# Minibinder substitutions against a phosphodiesterase GAF domain

The target is a GAF domain of mouse cGMP-dependent 3',5'-cyclic phosphodiesterase. Its site is a largely hydrophobic set of strands, bordered by helices and loops that carry aromatic and acidic residues.

Target sequence: DVSVLLQEIITEARNLSNAEICSVFLLDQNELVAKVFDGGVVDDESYEIRIPADQGIAGHVATTGQILNIPDAYAHPLFYRGVDDSTGFRTRNILCFPIKNENQEVIGVAELVNKINGPWFSKFDEDLATAFSIYCGISI

Starting 75-residue minibinder: QEMTKEQLKEFKAYMKSRLSRLYDVRARLMSPNATDEDEEELKELIAELKEFLAERGIKDTKYLIAYVRNIFIQI

All structures and binding outcomes here are computed, and none has experimental support. Each round modifies the baseline, the best design so far. Substitutions always refer to the binder.

## Round 1: K12R/Q74G

Binder K12, in helix 1, touches target Y47 and the V41 backbone; Q74, in the tail, only grazes the site. The variant's predicted affinity increases greatly, making it the baseline. R12 forms a salt bridge with target D43, and G74 makes backbone hydrogen bonds with target G56 and I57. Glycine may let the tail lie closer, although either substitution could account for the gain.

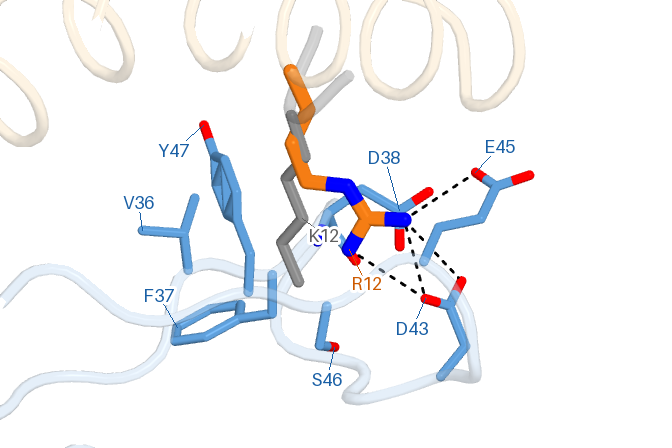
K12R near target D43 and Y47, with the old side chain gray, the new one orange and target residues blue. The close-ups each come from a single predicted structure, whose polar contacts are dashed; the text counts only contacts that most of the models share.

## Round 2: K5H/K9N/R69F

Binder K5 and K9 make little contact, while R69, in helix 3, pairs with target D84 and E111 and hydrogen-bonds to T91. With these substitutions in place, predicted binding falls sharply. F69 retains only packing against target V113, so the lost polar interactions are a likely cause.

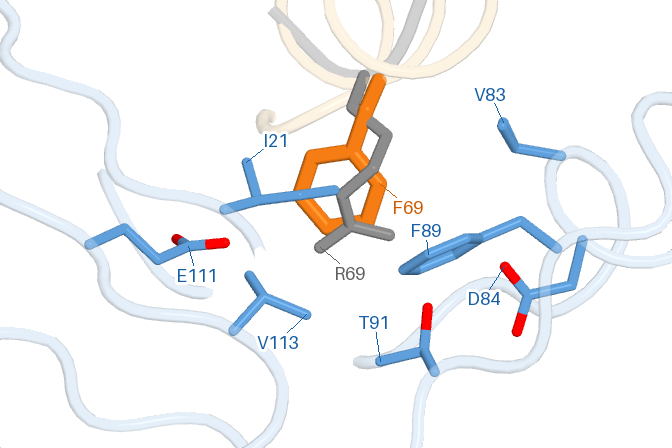
R69F among target D84, T91, E111 and V113.

## Round 3: R12H/F72Y

Binder R12 pairs with target D43, and F72, in helix 3, rests on target V83. This variant is predicted to bind far more loosely. H12 loses the salt bridge but packs against target F37 and Y47, while Y72 stays on V83. The added hydroxyl may suit that nonpolar contact poorly, though its effect is not isolated.

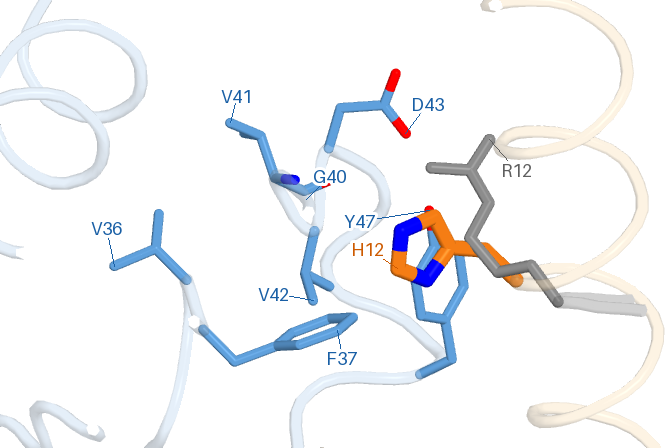
R12H beside target F37, V41, D43 and Y47.

## Round 4: R12V/L42K/I65Y

Binder R12 contacts target D43 and Y47, L42 in helix 2 skims target V83 and S86, and I65 in helix 3 meets target F89. The modelled effect is strongly detrimental. V12 loses the salt bridge, K42 hydrogen-bonds to target Y80 and S86, and Y65 to target T91. The new bonds may not repay the cost of removing water from these polar groups.

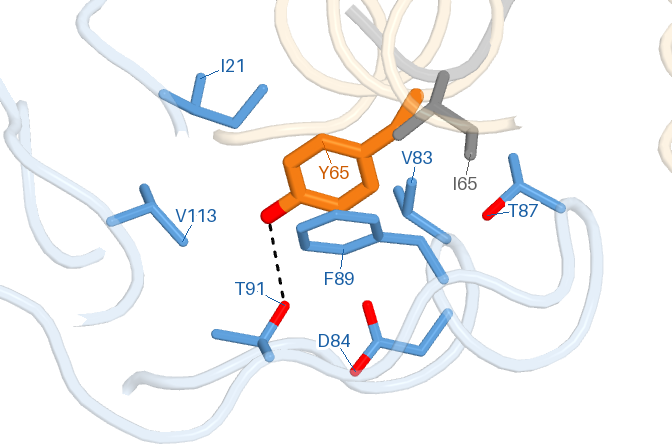
I65Y near target I21, V83, F89 and T91.

## Round 5: L8R/Y23L/N70I

In helix 1, binder L8 has no stable partner and Y23 contacts target R50; N70, in helix 3, touches target S23 and F25. Predicted affinity increases, and the variant becomes the baseline. R8 pairs with target D38, L23 makes little contact, and I70 packs against target F25 and I49. Charge pairing and hydrophobic packing plausibly outweigh the hydrogen bonds lost at positions 23 and 70.

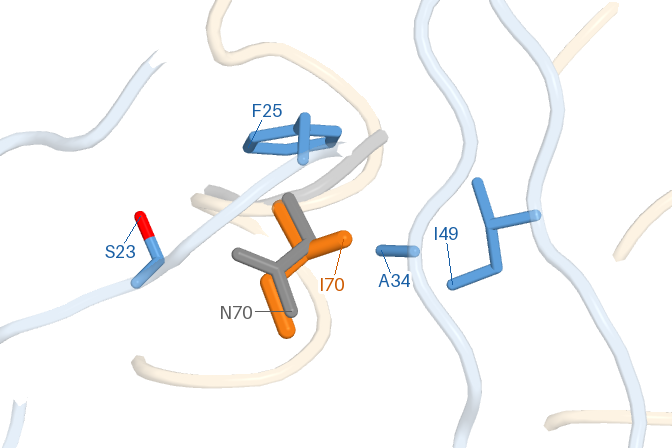
N70I against target S23, F25, A34 and I49.

## Round 6: R8Y/R12H/M30T

Binder R8 and R12 pair with target D38 and D43, and M30, also in helix 1, touches target Q55. Predicted binding stays about level, and the baseline stands. Both salt bridges go, but H12 packs broadly, including against target F37 and Y47, and T30 keeps Q55. Tolerance of histidine here casts suspicion on F72Y in round 3, although the backgrounds differ.

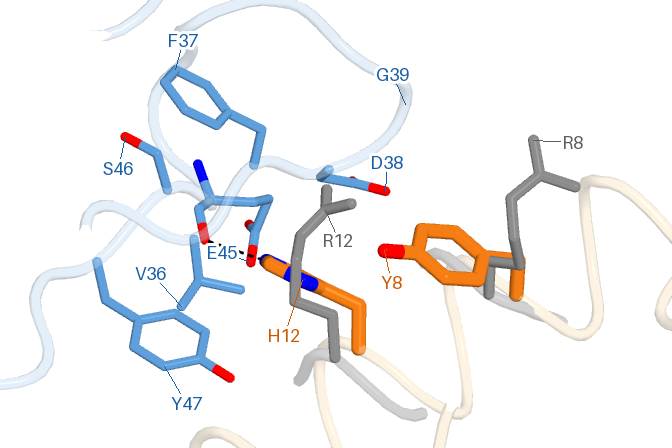
R12H and R8Y near target F37, D38, E45 and Y47.

## Round 7: A13N/K16L/I70F

In helix 1, binder A13 grazes target E45 and K16 lies on target Y47; I70 meets target F25 and I49. The binder is now predicted to hold far more loosely. N13 stays peripheral, L16 adds target V36, and F70 spreads onto target S23, A34, K35 and V36. The ring may be too bulky, despite its wider contacts.

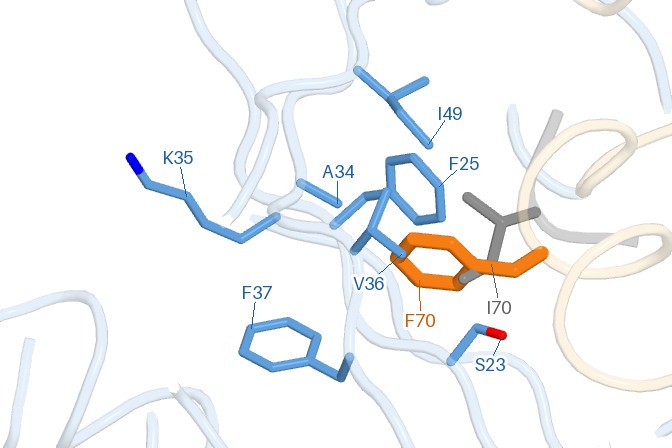
I70F among target F25, A34, V36 and I49.

## Round 8: K9Q/I75F

Binder K9 touches target E45, and the terminal I75 rests on target Y80. The effect on predicted binding is strongly detrimental. Q9 loses its contact, F75 stays on Y80, and binder R8 loses its salt bridge. Reduced positive charge or a bulkier tail could be responsible.

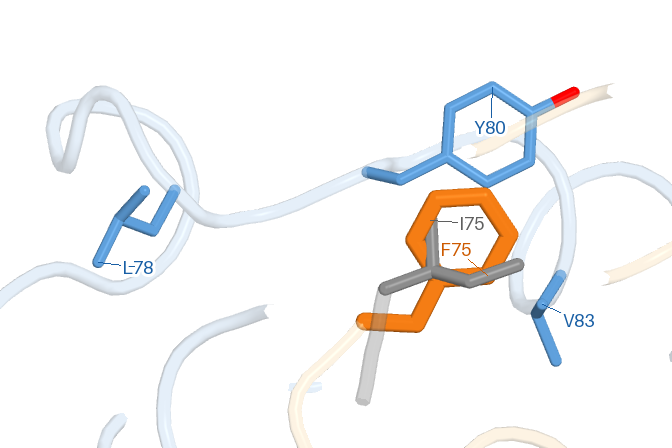
I75F beside target L78, Y80 and V83.

## Round 9: R12N/L42G/I65W

Binder R12 contacts the target stretch from V36 to Y47, while L42 and I65 meet target V83 and F89, respectively. Predicted affinity decreases greatly. The binder cannot be placed reliably, so there are no new contacts to explain the result.

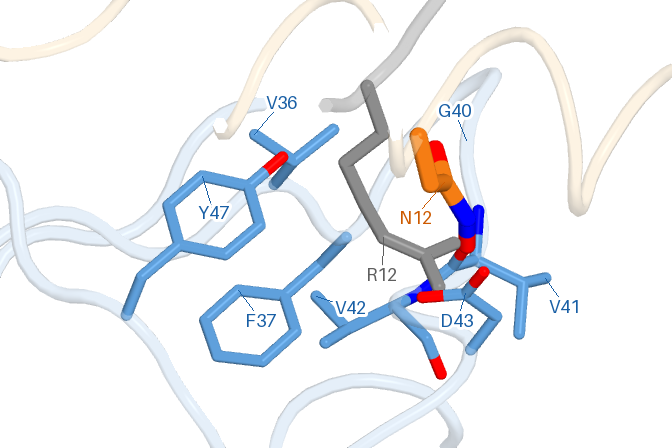
R12N with target F37, D43 and Y47.

## Round 10: R12G/F72M

Binder R12 packs widely and pairs with target D43, while F72 covers target V83. With R12G/F72M in place, modelled binding falls steeply. G12 hardly reaches the target, whereas M72 keeps V83. Glycine probably costs both packing and helix stability, and losing the ring at 72 may contribute.

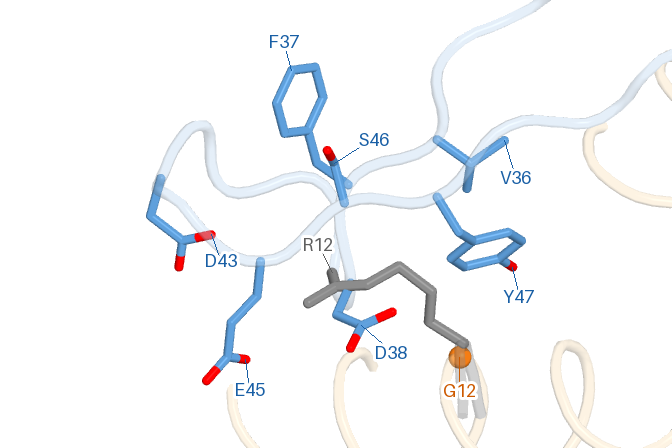
R12G near target D38, D43 and Y47.

## Round 11: K5W/M30N/I71V

Binder K5 brushes target D38, M30 touches target Q55, and I71, in helix 3, meets target I49. The variant is expected to bind much as before and is not kept. W5 finds no partner, N30 hydrogen-bonds to target D54, and V71 shifts to target I51. These exchanges seem to balance.

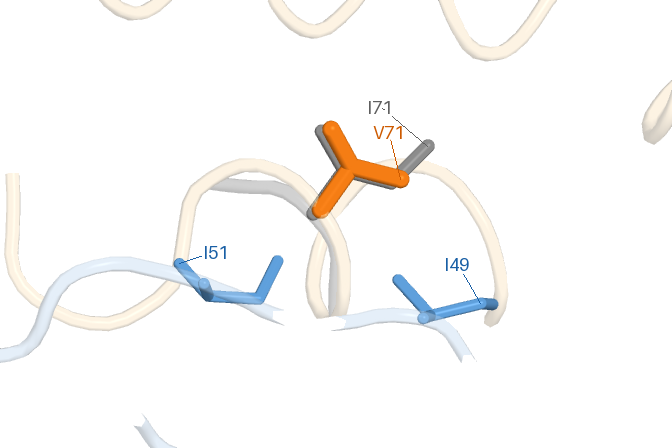
I71V beside target I49 and I51.

## Round 12: L19K/E39D/Y63P

Binder L19, in helix 1, packs against target Y47 and I49. E39, in helix 2, grazes target Y80, and Y63, in helix 3, has no lasting contact. The computed effect is strongly detrimental. K19 bonds to the target's S46 and E48 backbone, D39 bonds to target Y80, and P63 touches target D38. Hydrophobic packing at 19 and the binder's R8 salt bridge both disappear, which together may explain the drop.

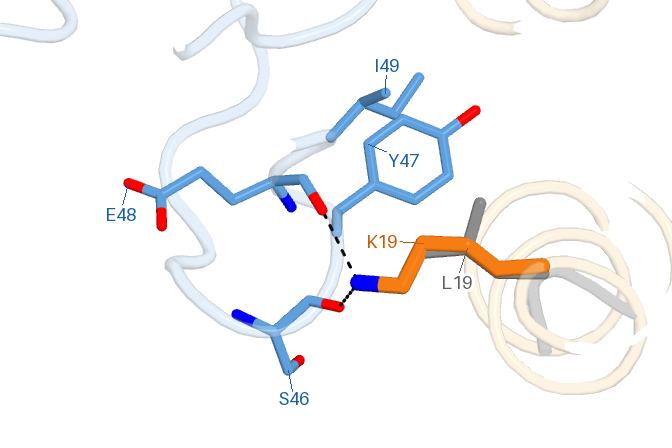
L19K along target S46, Y47, E48 and I49.

## Round 13: K62M/Y63P/I70L

Binder K62 and Y63, in helix 3, lack stable contacts, while I70 meets target F25 and I49. Predicted affinity increases slightly, giving a new baseline. M62 reaches target I21 and F89, L70 adds target A34, and P63 stays clear. Binder Y67 also gains contacts with target Y47 and I49. Better hydrophobic coverage is a plausible reason, and proline at 63 appears tolerable.

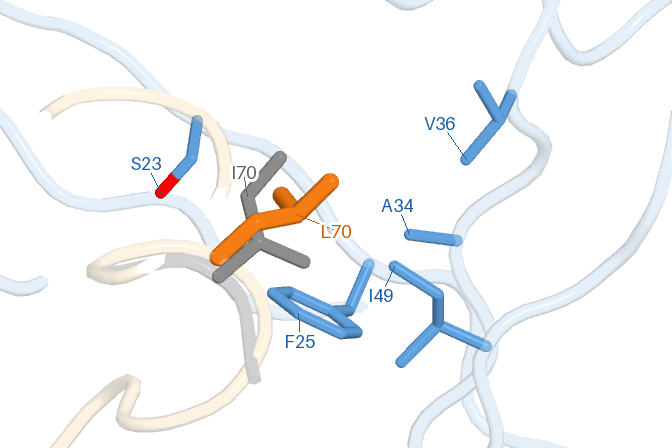
I70L against target F25, A34 and I49.

## Round 14: L19K/K50R/I75L

Binder L19 covers target Y47 and I49, K50 in helix 2 contacts target T87, and I75 meets target Y80. With these substitutions in place, predicted binding falls. K19 loses target I49, R50 keeps its hydrogen bond to T87 but not the packing, and L75 adds target Q55. Several small packing changes may add up.

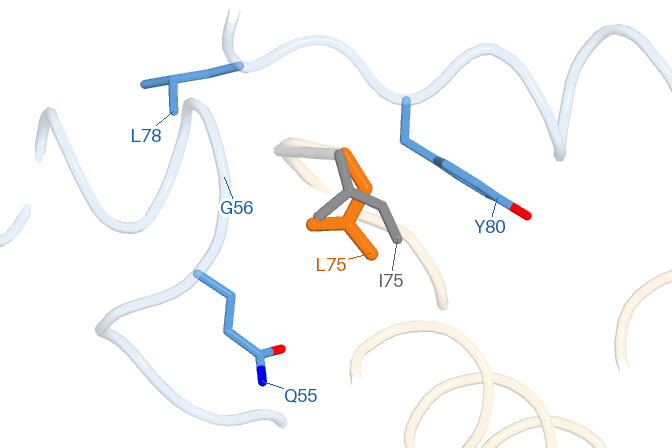
I75L near target Q55 and Y80.

## Round 15: Q1N/L19K/I73S

Binder Q1 has no steady partner, L19 covers target Y47 and I49, and I73, in the tail, contacts target F25, A58 and E111. The variant is predicted to bind about as before, so the baseline stays. N1 remains free, K19 again trades target I49 for the E48 backbone, and S73 touches target F25 and I51. L19K alone therefore seems insufficient to explain rounds 12 and 14.

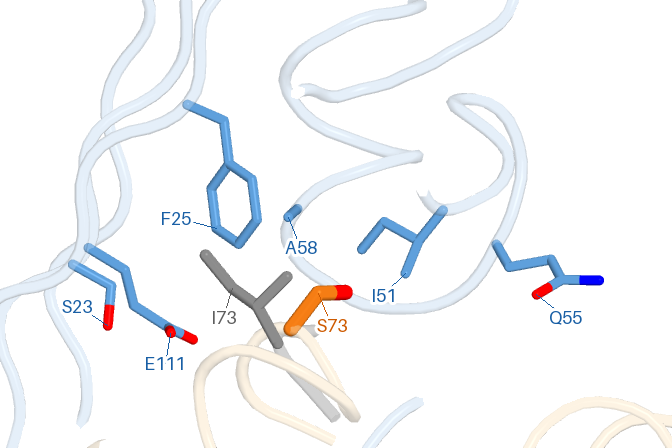
I73S among target F25, I51, A58 and E111.

## Round 16: L42T/I75V

Binder L42 rests on target S86, and I75 on target Y80. The effect on predicted binding is strongly detrimental. T42 scarcely reaches S86, while V75 keeps Y80. The shorter side chains may fill this edge of the site less well, and threonine is less suited to a helix.

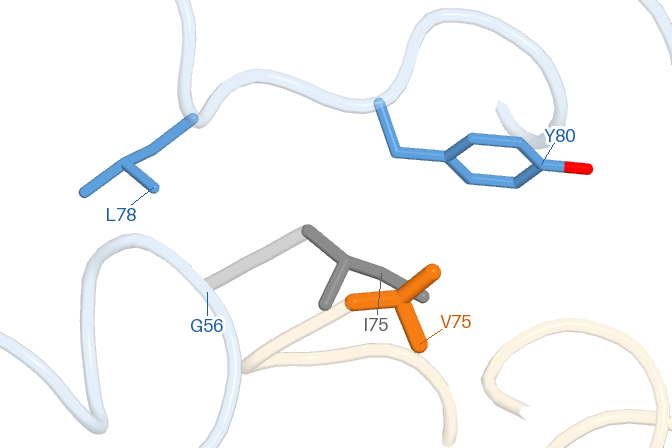
I75V beside target G56, L78 and Y80.

## Final design: L8R/K12R/Y23L/K62M/Y63P/N70L/Q74G

The best design is that of round 13, which builds on rounds 1 and 5. Its predicted binding is far better than the starting design's, with moderate confidence in the interface.

Final sequence: QEMTKEQRKEFRAYMKSRLSRLLDVRARLMSPNATDEDEEELKELIAELKEFLAERGIKDTMPLIAYVRLIFIGI

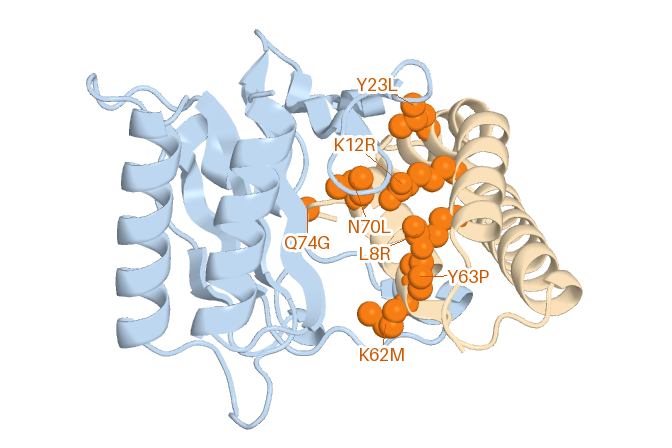
The final complex, with the target pale blue, the binder pale orange and side chains that differ from the start as orange spheres.

## What the target wants from a binder

The predictions favor a hydrophobic helix 3, with binder M62 and I65 on target F89, L70 on target F25, A34 and I49, Y67 on target Y47, and F72 on target V83. Position 70 appears to suit leucine or isoleucine. Within this face, binder R69 supplies a positive charge for target E111.

Around that core, they favor arginine at binder position 8 for target D38, and a side chain that packs broadly at 12, preferably arginine. Binder L42, I46 and K50 cover target S86 and T87. In the tail, G74 bonds to the target's I57 backbone and I75 rests on target Y80.

The predictions disfavor variants with phenylalanine at binder position 69 or 70, aromatics at 65, or glycine, valine or asparagine at 12, as well as every variant that replaces L42, F72 or I75. Because substitutions always come in combination here, each single-position preference remains an inference.